The target is a winged helix-turn-helix transcriptional regulator from Bacillota: MSGDEAGVNNGDDIRDDSDTDIEANSKKILNAISAEPKATQKRLAEATGLSTRTISREIKNLRDSGIICRIGSDRSGFWKINNCKG

The starting binder is a nanobody, numbered sequentially rather than by an antibody scheme: QVQLQESGGGLVQPGGSLRLSCAASGRTSPYYRMGWFRQAPGKGREFVASISWSRGSTDYTDSVKGRFTISRDNAKNTMYLQMNNLKPEDTATYYCARGIPAFFGDNLEYINHWGQGTQVTVSS

Structure prediction before any mutation:
């Protein structure tokens, strides 16, 4: 079903969906991170085709959600997916 | 700190119906996906269905399409699985799960929270 309420139903064609789905952008970024764990945000923008503003926003939200974390520095570290408890 | 609590399992005859619930407590995020996995005795956990917490997009494994419906109630932070036309092959322990959307269903390593499981038994 409907993730949101009656006004935002899931699964129907003209109501929605993938362009504004947070999940679509995060899937692209997570796939890119999985392929290149050392990628910088600039490299992630190149690899995904998303703007640098979108990358910055989505990375912040993924970090804040605990889905990814940066091990080491932003320049020389790497991304880890999951197990970012703490 | 997310905790997941399943309920609604039981014993039913073939053709019967059950509705599972999974209440999530603690911090939530639209960037996670939630769903159901099941495990029959002697087998690994297999994906059943998932729903995104952002827009409610759904996925189902082929063997349950048309019979199972996943849904959510964001106000109650609860996910549901309506299981209709149950078959003996649906017998399993059903687990509520939360995990990474890109890999949900593909790799159990990316599930970061599991419930305790609820038994569903479909006797023939």
């Amino acid at each position: 079903m409907s993730g949101d309420e009656a006004g935002v139903n899931n699964g129907d064609d003209i109501r929605d969906d993938s362009d504004t789905d947070i999940e679509a952008n995060s899937k692209k970024i997570l796939n890119a991170i999985s392929a290149e764990p050392k990628a910088t945000q600039k490299r992630l923008a190149e690899a995904t085709g998303l703007s640098t503003r979108t990358i910055s926003r989505e990375i912040k939200n993924l970090r804040d959600s605990g889905i990814i974390c940066r091990i080491g520095s932003d320049r020389s570290g790497f991304w880890k997916i999951n197990n970012c408890k703490g | 700190q997310v905790q997941l609590q399943e309920s609604g399992g039981g014993l039913v005859q073939p053709g019967g119906s059950l509705r599972l619930s999974c209440a999530a407590s603690g911090r939530t995020s639209p960037y996670y996906r939630m769903g159901w996995f099941r495990q029959a005795p002697g087998k690994g956990r297999e994906f059943v269905a998932s729903i995104s917490w952002s827009r409610g997009s759904t996925d189902y494994t082929d063997s349950v399409k048309g019979r199972f419906t996943i849904s959510r109630d964001n106000a109650k932070n609860t996910m549901y699985l309506q299981m209709n036309n149950l078959k003996p092959e649906d017998t399993a322990t059903y687990y509520c799960a939360r995990g990474i959307p890109a890999f949900f269903g593909d790799n159990l390593e990316y599930i970061n929270h599991w419930g305790q499981g609820t038994q569903v038994t479909v006797s023939s």

The site spans two helical stretches of the target, around D19 to L30 and E58 to S65, with loop residues I67 and N82 and strand residue I81. The nanobody meets it through its binding loops, CDR1, CDR2 and CDR3. Every structure and binding outcome here is computed, not measured. Each candidate changes the template, the best binder so far, and is compared with it.

## Candidate 1

G to E at position 56 replaces a CDR2 glycine with no steady target contact. Does this give the target a stronger partner?

Prediction: Yes, a stronger partner, and the new template. The binder shifts, E56 hydrogen-bonds to target T20, and binder S54 meets target D19. The longer side chain probably helps by reaching a partner that glycine cannot.

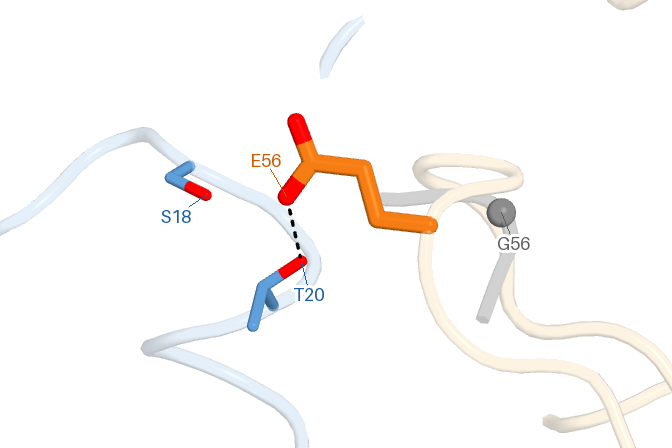
G to E at 56 near target S18 and T20, old binder overlaid on the new pose (old side chain gray, new orange, target residues blue). The close-ups each come from a single predicted structure, whose polar contacts are dashed; the text counts only contacts that most of the models share.

## Candidate 2

S to H at position 29 replaces a CDR1 serine that grazes target S65. Is this variant worse at binding?

Prediction: Yes, far worse. No reliable binding pose emerges. The ring may be too bulky here.

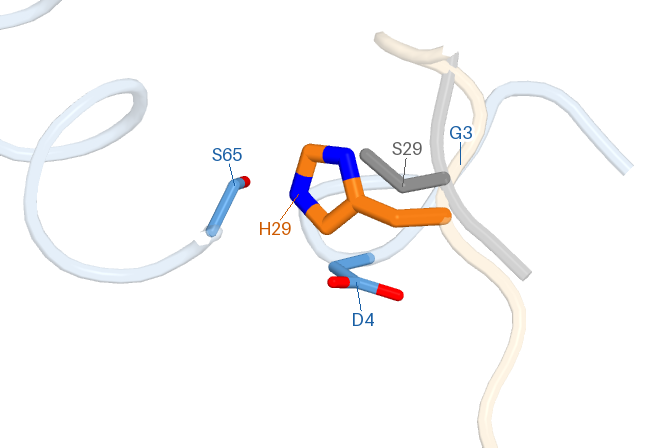
S to H at 29, overlaid on the earlier pose, with target G3, D4 and S65.

## Candidate 3

Y to S at position 31 comes with S to G at position 57. In CDR1, Y31 lies against target I22, S26, E58, N61 and L62, hydrogen-bonding to E58 and N61; in CDR2, S57 brushes target E23. True or false: this variant binds less tightly.

Prediction: True, much less tightly. The binder cannot be placed with confidence. Losing a ring that bridges both helices is the likelier cause, though the changes are not separated.

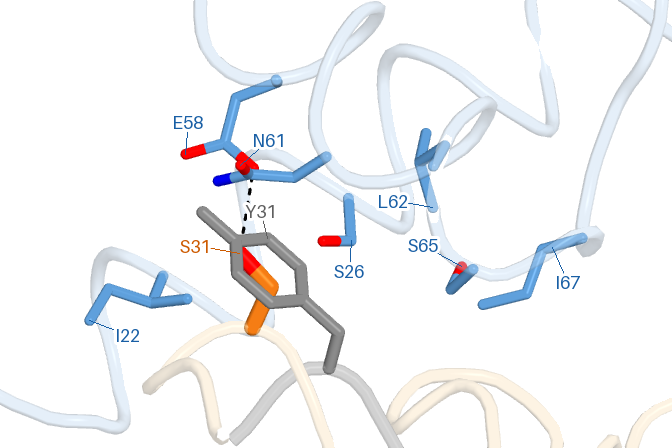
Y to S at 31, with target I22, E58, N61 and L62.

## Candidate 4

Y to E at position 31 replaces the same bridging tyrosine, and E to T at position 56 replaces the partner of target T20. Is the pair beneficial, detrimental or neutral?

Prediction: Strongly detrimental, with no dependable pose. Glutamate at 31 could repel target E58, and the shorter threonine may also contribute.

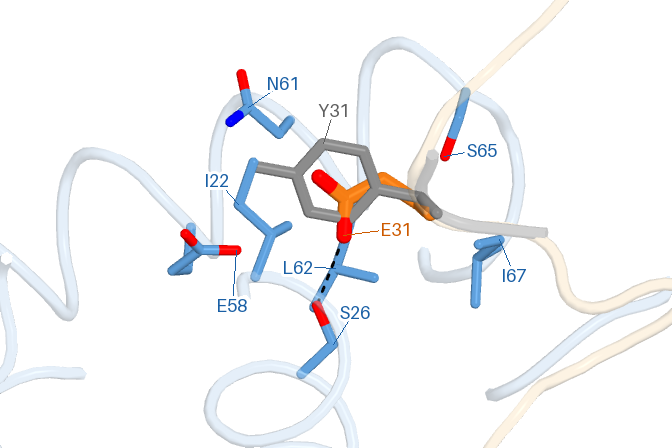
Y to E at 31, with target I22, E58, N61 and L62.

## Candidate 5

S to N at position 29 comes with Y to S at position 110. S29 grazes target S65, while Y110, in CDR3, rests on target I81. Do these changes loosen the binder's hold?

Prediction: No, the hold is about the same, and the template stays. N29 hydrogen-bonds to target S65, while S110 only skims target N82. Binder I100 and F103 lose target N82 and L30, respectively. The new bond may offset the lost packing.

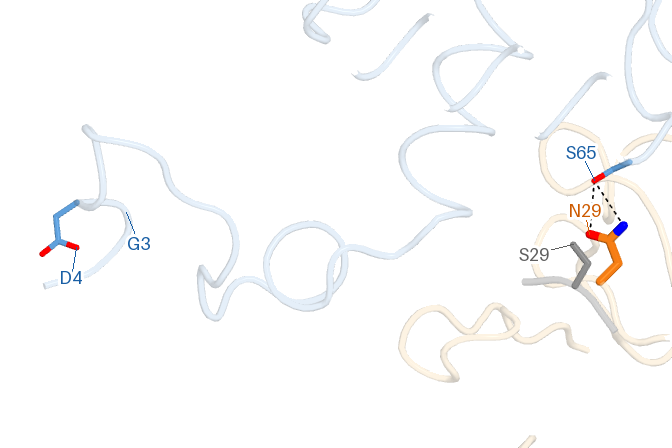
S to N at 29, with target G3, D4 and S65.

## Candidate 6

Y to W at position 31 replaces the ring that hydrogen-bonds to target E58 and N61. Does the target gain a stronger partner?

Prediction: No, a much weaker one, without a trustworthy pose. This lone change suggests that aromatic character is not enough: tryptophan is larger and lacks tyrosine's hydroxyl.

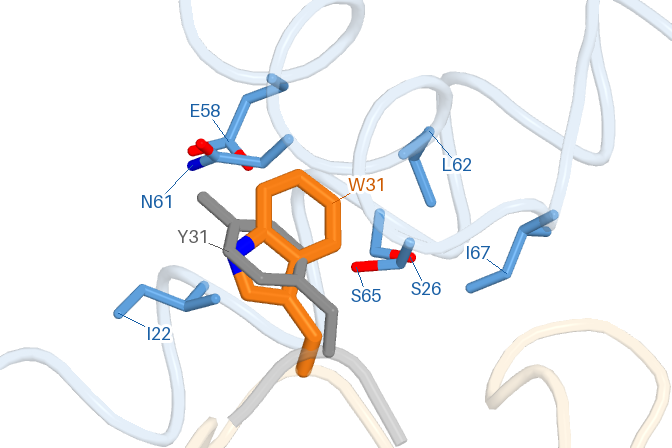
Y to W at 31, with target I22, E58, N61 and L62.

## Candidate 7

The changes are Y to N at position 31, Y to T at position 32 and E to Q at position 109. Y31 spans the helices, Y32 bonds to target S65's backbone and touches I67, and the backbone of E109, in CDR3, bonds to target N82. Is this variant worse at binding?

Prediction: Yes, far worse. Its placement is uncertain. Removing both rings plausibly strips CDR1 of its grip, but no change is isolated.

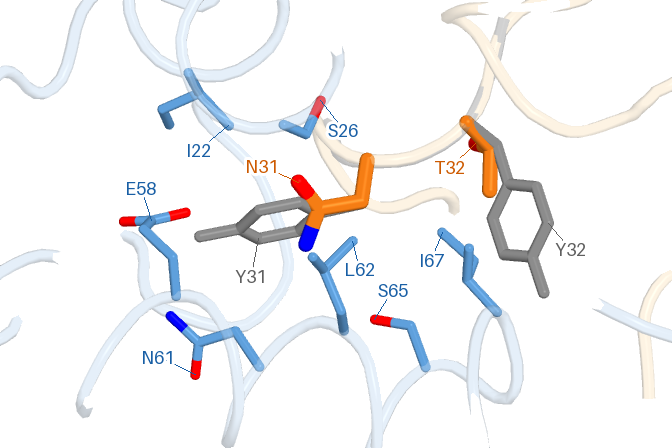
Y to N at 31 and Y to T at 32, overlaid on the earlier pose, with target E58, N61, S65 and I67.

## Candidate 8

P to T at position 101 replaces a CDR3 proline lying against target E23 and K27. True or false: this variant binds less tightly.

Prediction: False; binding is roughly equal, and the template stays. T101 keeps the E23 contact. As the binder shifts, its Y32 settles against target S65, but its S54 and E56 lose target D19 and T20. Gains and losses may cancel.

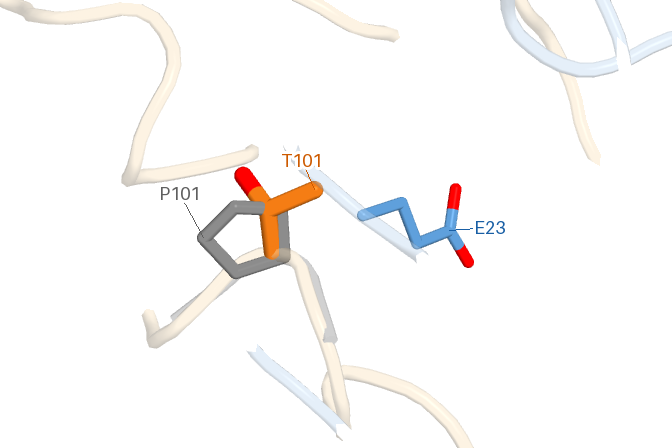
P to T at 101 beside target E23, old binder overlaid on the new pose.

## Candidate 9

S to T at position 57 comes with P to F at position 101. S57 brushes target E23, and P101 touches E23 and K27. Which label fits: beneficial, detrimental or neutral?

Prediction: Beneficial, and both changes enter the template. In a shifted pose, T57 touches target D19 and hydrogen-bonds to it through side chain and backbone. F101 covers target D19, I22 and E23. Binder S52 and S54 also bond to D19, while binder R33 loses its salt bridge to E23. Hydroxyls suit an aspartate and a ring offers broad packing, so either change could be responsible.

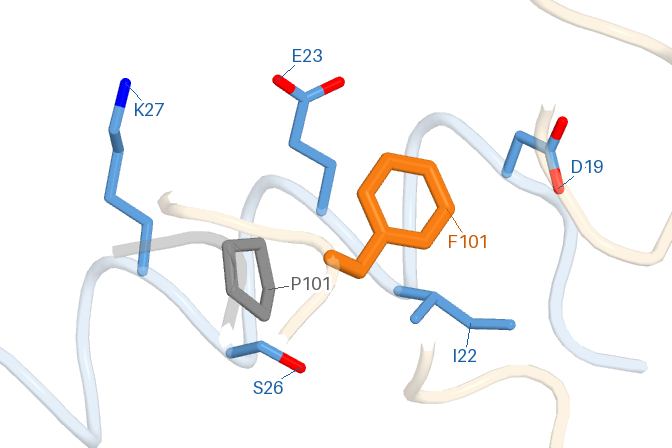
P to F at 101, with target D19, I22, E23, S26 and K27.

## Candidate 10

The changes are R to K at position 33, E to R at position 109 and N to D at position 112. R33, in CDR1, now has no steady contact; in CDR3, E109 skims target N82 and N112 hydrogen-bonds to it. Is the hold reduced?

Prediction: No, it becomes firmer, and all three carry forward. R109 bonds to target N82 through its backbone, while K33 and D112 make no lasting contact. The pose shifts: binder Y31 gains target S26 and I67 but stops packing against E58, and binder S29 loses its bond to S65. These exchanges do not clearly explain the gain.

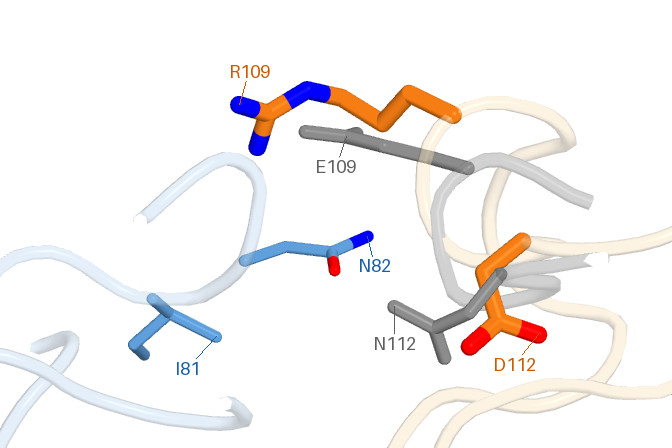
E to R at 109 and N to D at 112, with target I81 and N82.

## Candidate 11

F to P at position 101 restores proline where the ring now touches target E23 and K27. Does this make a stronger partner?

Prediction: No, a much weaker one, with no reliable pose. Earlier templates tolerate proline, so the altered binder seems to have come to depend on the ring.

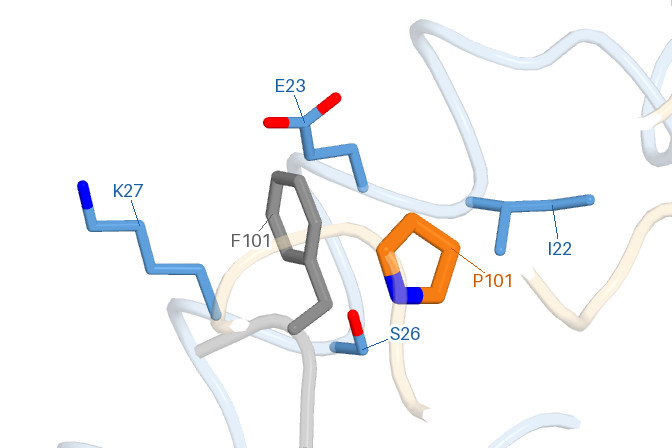
F to P at 101, with target I22, E23, S26 and K27.

## Candidate 12

The changes are Y to L at position 31, F to K at position 101 and R to A at position 109. Y31 bridges the helices, F101 touches target E23 and K27, and R109's backbone bonds to target N82. Is this variant worse at binding?

Prediction: Yes, far worse. No convincing complex forms. Leucine cannot supply tyrosine's side-chain hydrogen bonds, and lysine could repel target K27, but the blame cannot be divided.

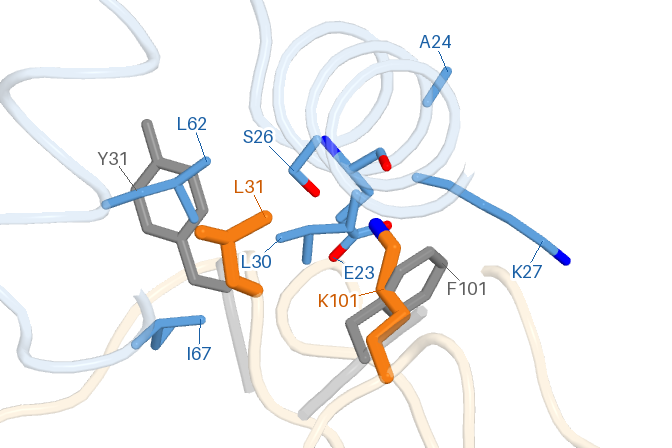
Y to L at 31 and F to K at 101, overlaid on the earlier pose, with target E23, K27, L62 and I67.

## Candidate 13

W to N at position 53 comes with G to P at position 105. W53, in CDR2, touches target D19 and hydrogen-bonds to D19 and E23; G105, in CDR3, has no steady contact. True or false: this variant binds less tightly.

Prediction: False; it binds more tightly and becomes the template. Neither new residue holds the target, but the pose shifts. Binder S29 regains its bond to target S65, and binder Y31 and Y32 again nestle against E58 and S65, respectively. The benefit may be indirect, through loop shape or stiffness.

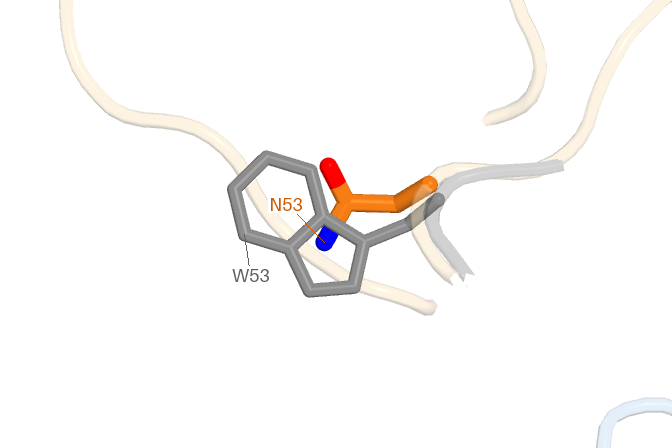
W to N at 53, old binder overlaid on the new pose, with no target residue close enough to draw.

## Candidate 14

S to T at position 29 comes with I to T at position 100. S29 hydrogen-bonds to target S65, and I100, in CDR3, rests on target I67. Beneficial, detrimental or neutral?

Prediction: Strongly detrimental, leaving the pose in doubt. Branching may crowd position 29, or a polar residue at 100 may suit the nonpolar I67 poorly.

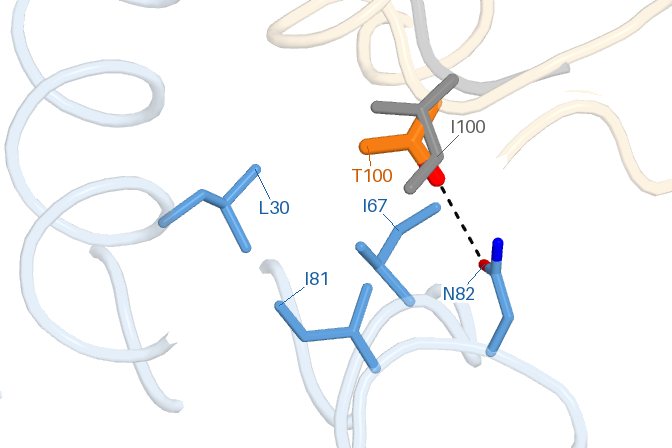
I to T at 100, with target L30, I67, I81 and N82.

## Candidate 15

The changes are Y to L at position 31, Y to H at position 32 and S to G at position 54. Y31 bridges the helices, Y32 holds target S65 and I67, and S54 bonds to target D19. Is the hold reduced?

Prediction: Yes, greatly, and the binder has no credible placement. Disturbing CDR1 and CDR2 contacts together probably costs too much.

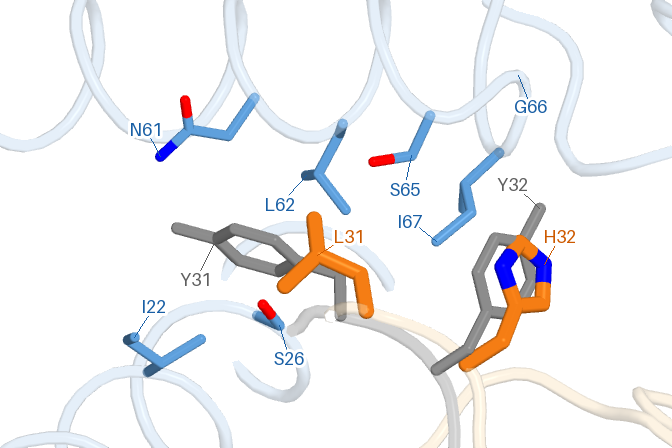
Y to L at 31 and Y to H at 32, with target I22, N61, S65 and I67.

## Candidate 16

F to T at position 101 replaces the ring now lying on target D19 and E23. Does the target gain a stronger partner?

Prediction: No, a weaker one. T101 touches only E23, and binder E56 loses its bond to target D19's backbone. Threonine matches proline in an earlier template but apparently covers too little surface to replace phenylalanine.

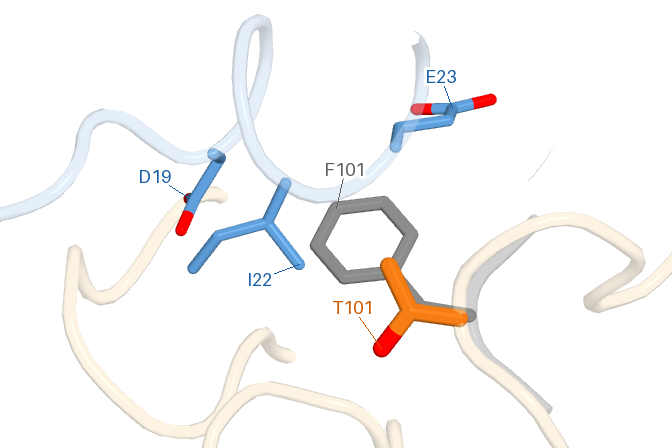
F to T at 101, with target D19, I22 and E23.

## Candidate 17

S to G at position 29 comes with Y to R at position 31. S29 bonds to target S65, and Y31 to target E58 and N61. Is this variant worse at binding?

Prediction: Yes, it is worse. G29 loses contact, while R31 forms a salt bridge with target E58 and lies against I22, N61, L62 and I67. Binder S52 and E56 lose their bonds to target D19. Arginine's length and charge may partly stand in for tyrosine, though glycine's share of the loss is unknown.

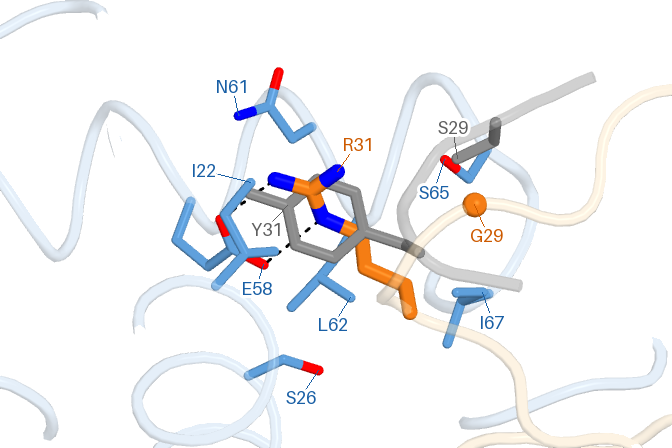
Y to R at 31 and S to G at 29, with target I22, E58, N61, L62 and S65.

## What the target favors

The best design is candidate 13, which also carries the changes from candidates 1, 9 and 10. It has a confidently modelled interface and is predicted to bind far better than the start: QVQLQESGGGLVQPGGSLRLSCAASGRTSPYYKMGWFRQAPGKGREFVASISNSRETTDYTDSVKGRFTISRDNAKNTMYLQMNNLKPEDTATYYCARGIFAFFPDNLRYIDHWGQGTQVTVSS

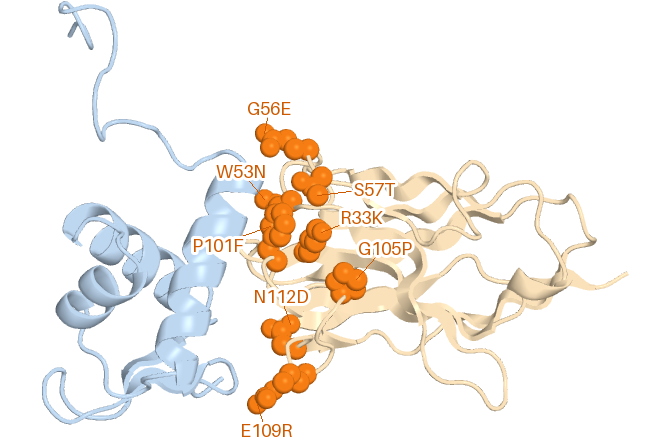
The final complex, with the target pale blue, the binder pale orange and side chains that differ from the start as orange spheres.

The predictions favor tyrosine at binder position 31, packing between the helices and hydrogen-bonding to target E58 and N61. Beside it, they favor Y32 against target S65 and I67, and a small hydrogen-bonding residue at 29. Target D19 is met by polar CDR2 residues S52, S54, E56 and T57; E56 bonds to its backbone despite their like charges.

In CDR3, the models favor phenylalanine at 101 over target D19 and E23. Binder I100, A102, F103 and Y110 supply packing against target I67, K27, L30 and I81, respectively, though none is tested alone.

The predictions argue against replacing Y31, even with tryptophan, against histidine at 29, and against shrinking F101 once the surrounding changes are in place.